# Interface mutations in an antibody Fv against ribosomal protein bS20

The starting design was an antibody Fv modelled against a largely helical face of small ribosomal subunit protein bS20 from Bdellovibrionota. All structures were predicted, and every effect reported here came from a computed assessment of the interface, not from measurement.

Target: MANHKSSEKRAKQDIKKNLVNKTNESKMKTSVKKVRDAVTAGDKTAAGEFFKAAQAELRKLAKTGVIKLNTAARRTARLAAQVNGVK

Starting heavy chain (HC) and light chain (LC): VH: EVQLVESGPGLVKPSETLSLTCTVSRFSFSGYIWTWIRQPPGKGLEWIGGIDSSRNTDYSSWAKSRVTISVDTSKNQFSLKLSSVTAADTAVYYCARLPLANPKIRPVFDLWGQGTLVTVSS VL: DIQMTQSPSSLSASVGDRVTITCQSIKSIYLDYLGWYQQKPGKAPKLLIYEASNLYSGVPSRFSGSGSGTDFTLTISSLQPEDFATYYCAGEFLDTTSTTFGQGTKVEIK

Folding the sequences together gives this model.
Amino acid sequence: MANHKSSEKRAKQDIKKNLVNKTNESKMKTSVKKVRDAVTAGDKTAAGEFFKAAQAELRKLAKTGVIKLNTAARRTARLAAQVNGVK
Amino acid sequence: EVQLVESGPGLVKPSETLSLTCTVSRFSFSGYIWTWIRQPPGKGLEWIGGIDSSRNTDYSSWAKSRVTISVDTSKNQFSLKLSSVTAADTAVYYCARLPLANPKIRPVFDLWGQGTLVTVSS
Amino acid sequence: DIQMTQSPSSLSASVGDRVTITCQSIKSIYLDYLGWYQQKPGKAPKLLIYEASNLYSGVPSRFSGSGSGTDFTLTISSLQPEDFATYYCAGEFLDTTSTTFGQGTKVEIK
Repeated sequence: MANHKSSEKRAKQDIKKNLVNKTNESKMKTSVKKVRDAVTAGDKTAAGEFFKAAQAELRKLAKTGVIKLNTAARRTARLAAQVNGVK
Repeated sequence: EVQLVESGPGLVKPSETLSLTCTVSRFSFSGYIWTWIRQPPGKGLEWIGGIDSSRNTDYSSWAKSRVTISVDTSKNQFSLKLSSVTAADTAVYYCARLPLANPKIRPVFDLWGQGTLVTVSS
Repeated sequence: DIQMTQSPSSLSASVGDRVTITCQSIKSIYLDYLGWYQQKPGKAPKLLIYEASNLYSGVPSRFSGSGSGTDFTLTISSLQPEDFATYYCAGEFLDTTSTTFGQGTKVEIK
């Protein structure tokens, strides 16, 4: 009886955590795409603004354990290199 | 126009260190990950690791204990050392590059060396 | 375990056939940065497709790529004699900057 209620609560919490993680991954993808679109357009000001958003989303994924801290740092550095390459 | 050329001994004895160098012609190292990939005879491609011009490295999980990748930007070279080799390390070794900051090319291996066979045998 | 699986592992086909090769990963490929590579015996791999569906410069238009997330496809619309080779998919997962290759698909003459 108690084990069934505990299992249901854990399953609901797992579903909620997965939705939050999927949302954060989607926000990260959107932010990175905006950086790349701005870089392709040659708009360094917009690329820099979108980079700040992408960096925040990557940091959030690392904080929640979706990606490792080193992975977040490497992906941020790769985006920064693209932004800094804009003339 | 840009070329990658692998060089080093083709035969290495078991338990010794395999050592290879990749020479990059007429090109700046910045903006890329310089990568080693290997292929055992009759088998598929296996990523080993890579290094950027600031010497930040990334390795496959099996490679971390035995592999060192290094770069010498003044010589346009990067190198692979694989310690304690066995027959399982017999493979064709490729160097390749991964663009990071090119707005026209996404991060895929767009340039490869011709490969060099390294045989581990007593 | 197996992180990226290509299907089929090998196939036999005739000149003119439509060939489809799939690549399935256990995790989503970061930003769909999936590449397709062609390798002939004794040669280094060559890039065909980048970012899942973009044809690399100089690659014939009979090659195309599609897919996203974990499921990707390479199609050769009309197989030519020079297309008999082994094909590899490769990409990075969201949680790592290392590259994973599929095991390869050998396309042989029937």

Numbering is sequential along each chain, and residues without an HC or LC label belong to the target. CDR-L3 lay along R74, R75 and R78, with LC E92 forming salt bridges to R75 and R78, while HC D58 in CDR-H2 paired with R74. CDR-L1 covered M28, K29, V32 and R36, and CDR-H3 reached R36, V39, R78, A81 and Q82. Each mutant was compared with the parent sequence, the best design up to that point.

## HC P107D and LC T96S

With HC P107D and LC T96S, the binder was predicted to bind more avidly. The CDR-H3 proline had made no lasting contact, whereas the aspartate formed a salt bridge with R36, which lost its pairing with LC E51. HC P103 and HC R106 gained hydrogen bonds to T40, and HC R106 also bonded to the R36 backbone. LC S96 kept the threonine's backbone hydrogen bond to R75. The CDR-H3 rearrangement was the likelier cause, although neither mutation was tested alone. Both were carried forward.

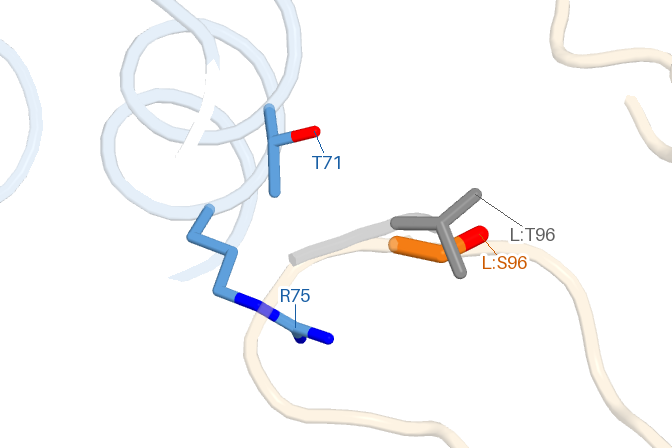
LC T96S beside target T71 and R75, with the old side chain gray, the new one orange and target residues blue. Only one of the repeated predictions is pictured each time, with dashes for its possible hydrogen bonds; some don't hold up in repeat predictions, and the text doesn't count them.

## HC I33W and LC T97D

Relative to the parent sequence, HC I33W with LC T97D made the predicted interaction much weaker. LC T97 had rested against R74, R75 and R78; the aspartate formed a salt bridge with R74 but let go of the others. In CDR-H1, the bulkier tryptophan only grazed the target, as isoleucine had. HC R106 also lost its hydrogen bonds. The new charge pair apparently did not offset these losses.

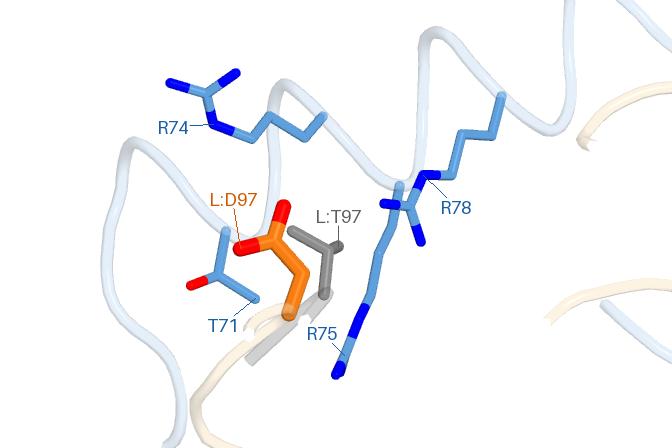
LC T97D with target T71, R74, R75 and R78.

## HC L100G and LC Y30F

Predicted affinity was compromised by HC L100G with LC Y30F. Glycine kept a backbone hydrogen bond to Q82, phenylalanine lay against M28 and R75 as tyrosine had, and HC D107 gained a salt bridge to R78. The contacts therefore did not explain the decline, though glycine may have loosened CDR-H3.

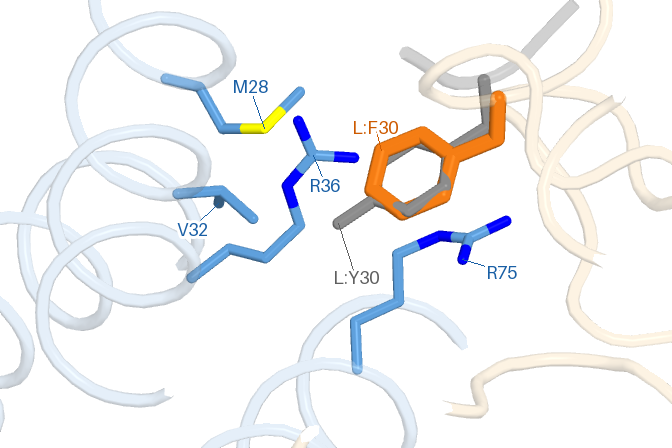
LC Y30F with target M28, V32, R36 and R75.

## HC D52N and HC D107G

With HC D52N and HC D107G, the binder was expected to bind far less avidly. HC position 52, in CDR-H2, made no persistent contact in either form. Glycine removed the salt bridge to R36, and hydrogen bonds from HC P103 to T40 and from HC R106 to the R36 backbone disappeared too. This suggested that HC D107 anchored the loop, although losing negative charge at either position could have mattered against so basic a surface.

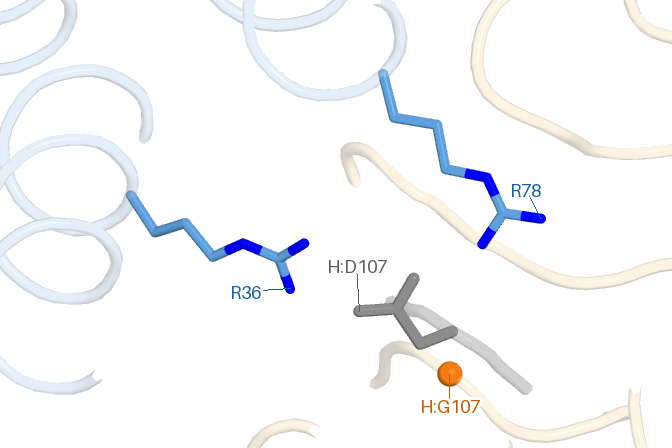
HC D107G with target R36 and R78.

## HC A101G and LC F93L

HC A101G with LC F93L strengthened the modelled interaction. HC A101 had no stable contact in the parent sequence, and glycine only brushed T40. Nearby, however, HC L100 gained a backbone hydrogen bond to R36 and HC R106 a salt bridge to D37. LC L93 retained the backbone bond to R75. Some contacts were lost, including the HC P103 hydrogen bond to T40. Glycine's flexibility may have let CDR-H3 settle more favorably, but its effect was not isolated. This mutant became the parent sequence.

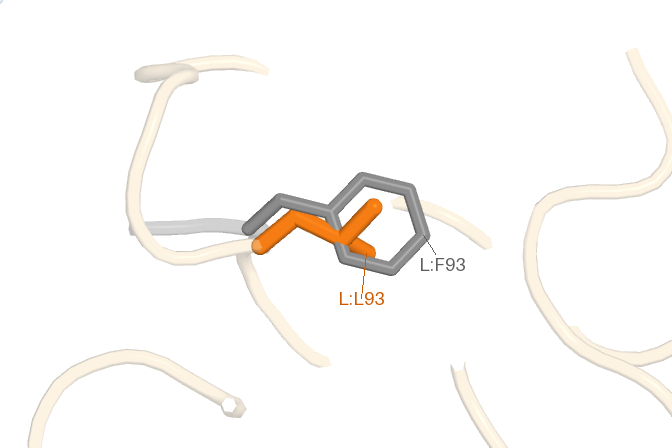
LC F93L, with no target residue close enough to be drawn.

## HC L100I and LC L94F

Computed affinity fell with HC L100I and LC L94F. Isoleucine contacted R78 and moved its backbone hydrogen bond from R36 to Q82. In CDR-L3, phenylalanine kept the leucine's contacts with E25, I67 and R75 and added V66. Branching close to the backbone may have made isoleucine awkward in CDR-H3, but the contacts gave no clear cause.

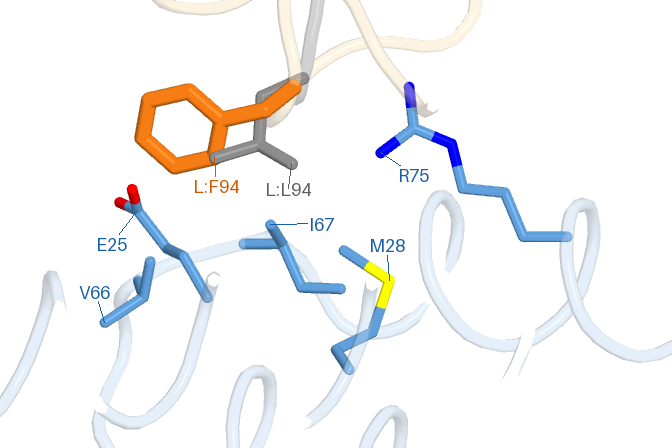
LC L94F with target E25, M28, V66, I67 and R75.

## LC E92W and LC T97Y

With LC E92W and LC T97Y, the binder was predicted to bind much less avidly, and it could not be placed reliably. LC E92 had paired with R75 and R78, while LC T97 lightly touched the same patch. Large aromatic residues probably crowded these arginines while depriving them of a countercharge.

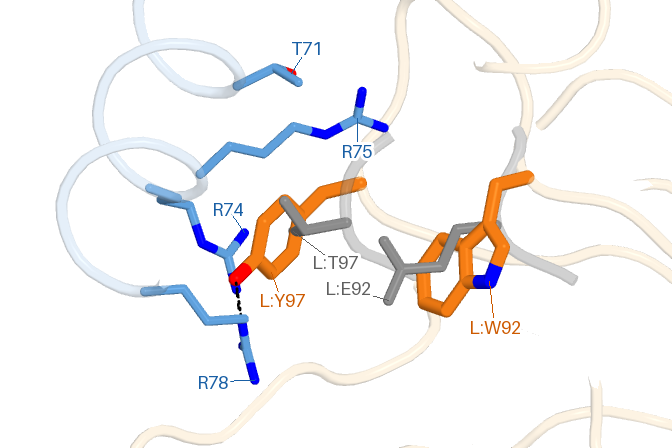
LC T97Y and LC E92W with target T71, R74, R75 and R78.

## HC D58E and LC L31E

HC D58E with LC L31E made the predicted interaction far weaker. HC D58 had formed salt bridges with R74 and R78, but the longer glutamate merely skimmed R74. LC E31 remained against K29 and V32, lost the leucine's backbone hydrogen bond to K33 and formed no salt bridge. Poor geometry at the first site, or a charge against nonpolar V32 at the second, could have been responsible.

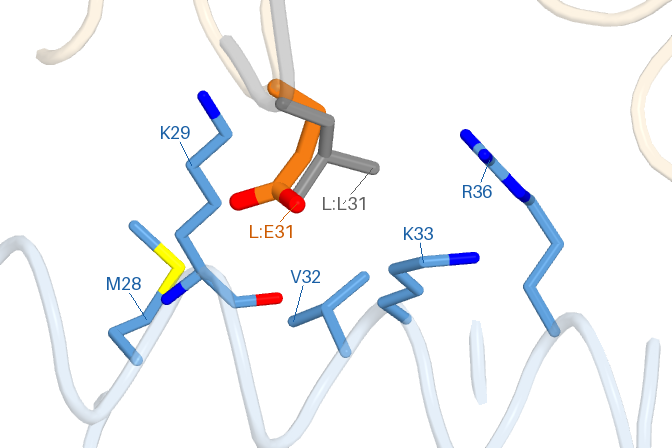
LC L31E with target M28, K29, V32, K33 and R36.

## HC P103L and LC D32Y

Predicted affinity was severely compromised by HC P103L with LC D32Y. HC P103 had sat against T40 and LC D32 had formed a salt bridge with K29; both replacements made only glancing contact. LC L31 and LC Y33 also lost hold of K33. Removing the charge pair plausibly unseated CDR-L1, and losing proline's rigidity may have added to the cost.

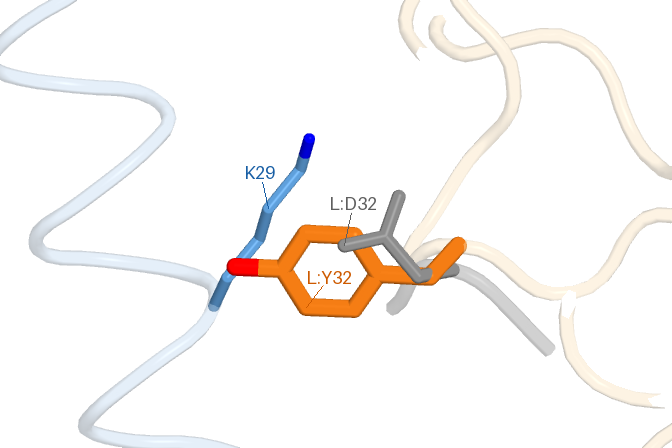
LC D32Y with target K29.

## HC D58N and LC L93I

With HC D58N and LC L93I, the binder was expected to bind about as before. Asparagine replaced the salt bridges to R74 and R78 with a hydrogen bond and close contact to R74. Isoleucine kept the backbone bond to R75. A short polar side chain thus seemed sufficient at HC position 58, even without charge. The parent sequence was retained.

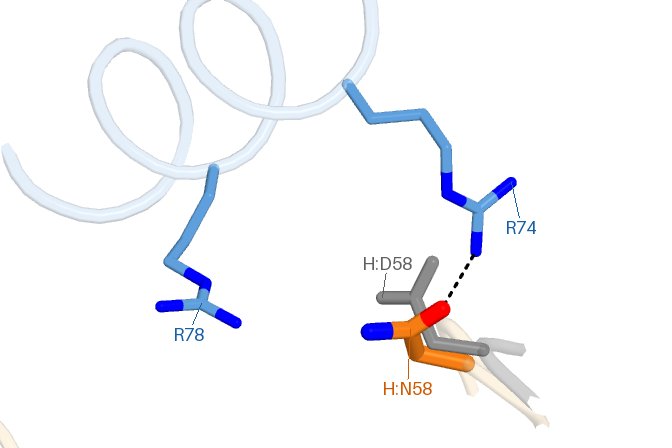
HC D58N with target R74 and R78.

## HC R106Y and LC Y30F

HC R106Y with LC Y30F weakened the modelled interaction. Despite lying near the like-charged R36, HC R106 had bonded to its backbone and to T40 and paired with D37. Tyrosine only leaned against R36. LC F30 again preserved the contacts with M28 and R75. The lost polar network was the more visible explanation, but a cost from LC Y30F could not be excluded.

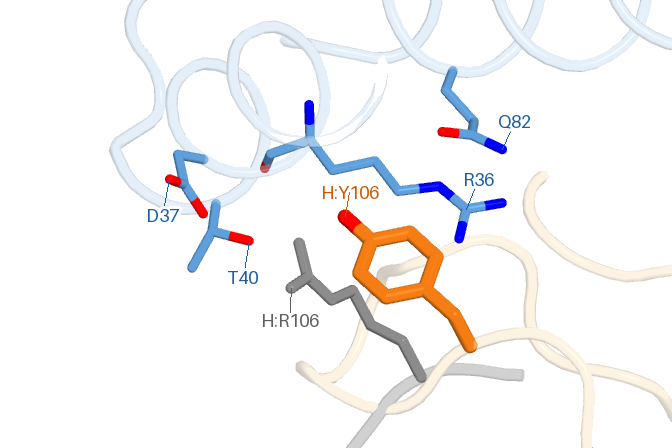
HC R106Y with target R36, D37, T40 and Q82.

## LC L31R and LC Y33R

Computed affinity dropped sharply with LC L31R and LC Y33R, and no dependable binding orientation emerged. The original residues had covered K29, V32 and K33. Arginines facing this lysine-rich stretch of helix were probably repelled.

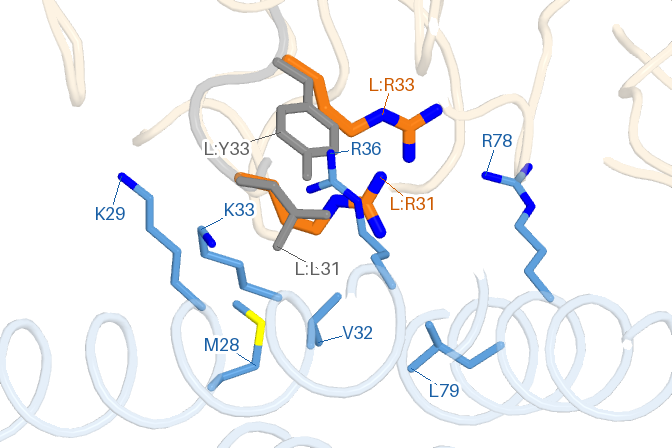
LC L31R and LC Y33R with target M28, K29, V32, K33, R36, R78 and L79.

## HC L100R and LC E92L

With HC L100R and LC E92L, the binder was predicted to bind far less avidly, and its placement became uncertain. The mutations put a positive charge where leucine had met R36 and Q82, and removed the carboxylate serving R75 and R78. Both likely worsened the electrostatic match.

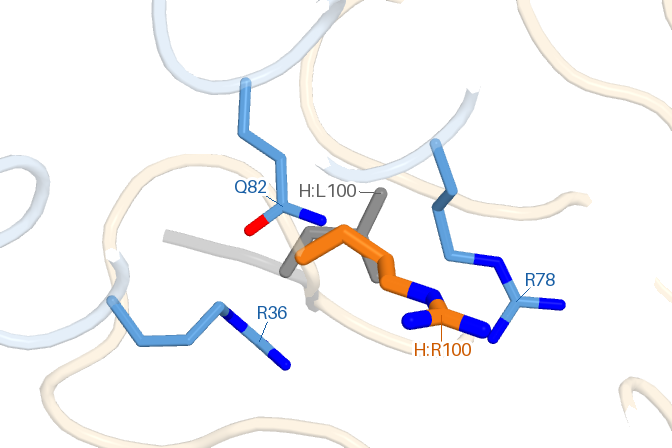
HC L100R, laid onto the parent's pose, with target R36, R78 and Q82.

## HC L100Y and HC G101N

HC L100Y with HC G101N left the predicted interaction neither clearly stronger nor weaker. Tyrosine lay against R78 instead of R36 and Q82, and asparagine moved from glycine's place near T40 to meet Q82. HC R106 lost its bonds to D37 and T40. The new packing may have balanced those losses, and the parent sequence stood.

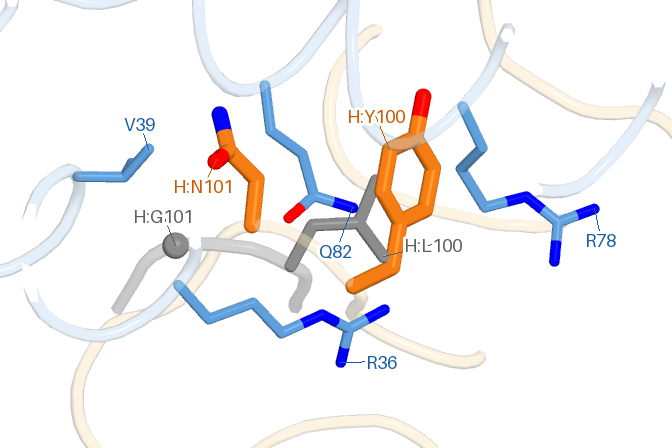
HC L100Y and HC G101N with target R36, V39, R78 and Q82.

## LC Y30N and LC L31Y

Predicted affinity was heavily compromised by LC Y30N with LC L31Y. Asparagine kept contact with R75 but not M28. The new tyrosine reached M28 as well as K29 and V32, but its backbone hydrogen bond shifted from K33 to K29, and LC Y33 left K33. Moving the aromatic ring along by one position apparently disturbed the fit of CDR-L1.

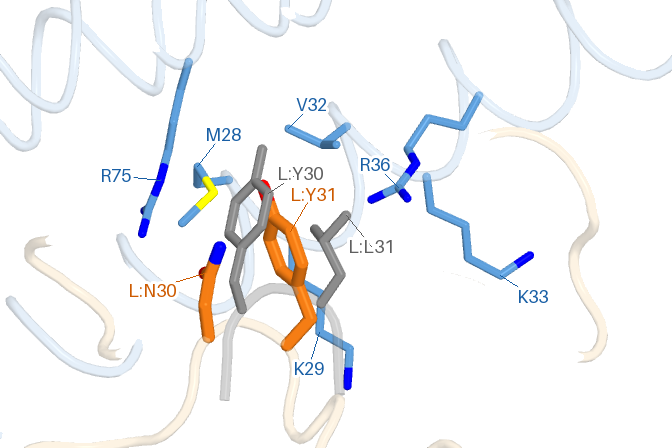
LC L31Y and LC Y30N with target M28, K29, V32, K33, R36 and R75.

## HC G101F and LC L31T

With HC G101F and LC L31T, the binder was expected to bind less avidly. Phenylalanine reached A81 and Q82, while HC L100 lost its backbone bond to R36. The smaller threonine retained V32 but gave up K29 and K33. Thinner coverage of this helix may have outweighed the added aromatic contact.

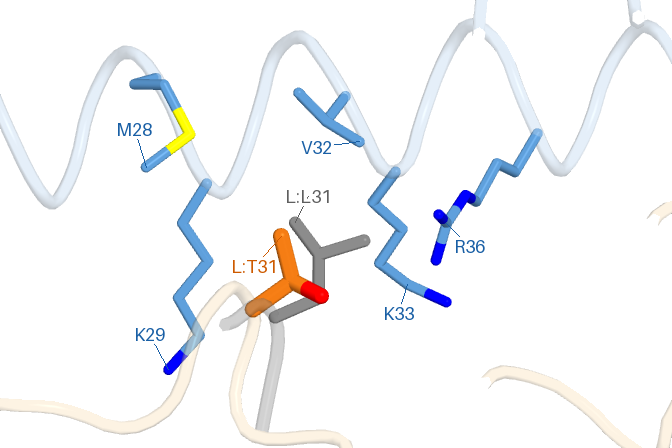
LC L31T with target M28, K29, V32, K33 and R36.

## LC Y33N and LC L94F

LC Y33N with LC L94F made the modelled interaction neither appreciably stronger nor weaker. Asparagine gave up the tyrosine's contact with K33 and only grazed R36, while phenylalanine again added V66. Both positions seemed tolerant, which hinted that HC L100I had caused the earlier decline involving LC L94F. Neither mutation was kept.

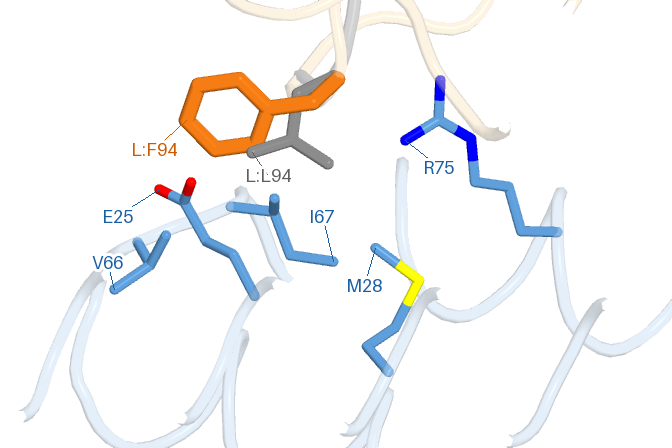
LC L94F with target E25, M28, V66, I67 and R75.

## HC N56E and LC D95V

Predicted affinity was essentially unaltered by HC N56E with LC D95V. In CDR-H2, glutamate remained at the fringe of R74, like asparagine, without forming a salt bridge. Valine lost the aspartate's backbone hydrogen bond to T71 and its closer contact with I67. Both positions appeared peripheral, and the parent sequence was unchanged.

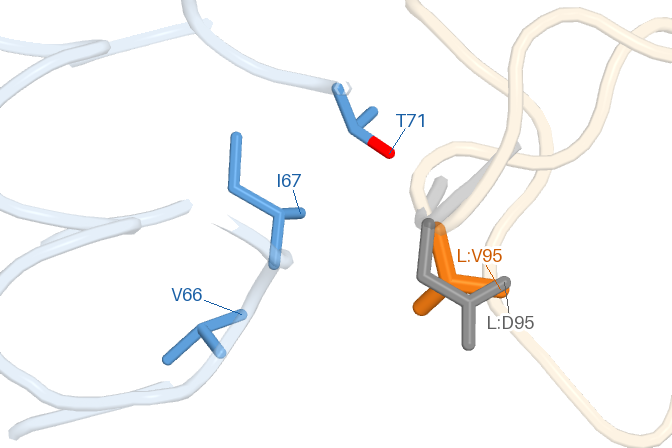
LC D95V with target V66, I67 and T71.

## The resulting design

The best design carried HC A101G, HC P107D, LC F93L and LC T96S. It was predicted to bind far better than the starting design, with moderate confidence in the modelled interface.

Final sequence: VH: EVQLVESGPGLVKPSETLSLTCTVSRFSFSGYIWTWIRQPPGKGLEWIGGIDSSRNTDYSSWAKSRVTISVDTSKNQFSLKLSSVTAADTAVYYCARLPLGNPKIRDVFDLWGQGTLVTVSS VL: DIQMTQSPSSLSASVGDRVTITCQSIKSIYLDYLGWYQQKPGKAPKLLIYEASNLYSGVPSRFSGSGSGTDFTLTISSLQPEDFATYYCAGELLDSTSTTFGQGTKVEIK

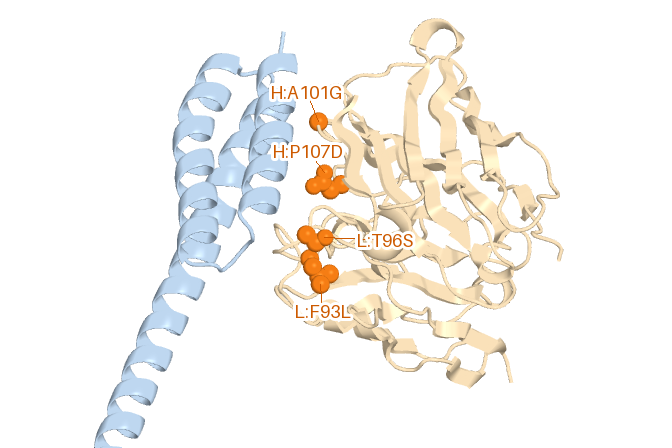
The final complex, with the target pale blue, the binder pale orange and side chains that differ from the start as orange spheres.

## What the predictions favored

Because mutations came in pairs, preferences at single positions remained inferences. The predictions favored acidic residues placed to pair with the target's basic side chains: HC D107 with R36, LC E92 with R75 and R78, and LC D32 with K29. Every mutant that removed one of these fared much worse. HC position 58 suited a short acidic or polar residue facing R74, and HC R106 supplied the positive partner for D37 and hydrogen bonds around R36 and T40.

The patch around M28 and V32 favored tyrosine at LC position 30 and leucine at LC position 31. CDR-L3 held R75 largely through its backbone, with leucine or isoleucine acceptable at LC position 93 and a hydrophobic residue at LC position 94 covering I67. In CDR-H3, the best model had leucine and glycine at HC positions 100 and 101, and proline at HC position 103 against T40.

The predictions argued against new arginines facing the basic helices, bulky aromatics at LC positions 92 and 97, and any of the tested replacements for LC L31. Extra negative charge was not sufficient in itself, and appeared useful only where it reached a partner without displacing neighboring contacts.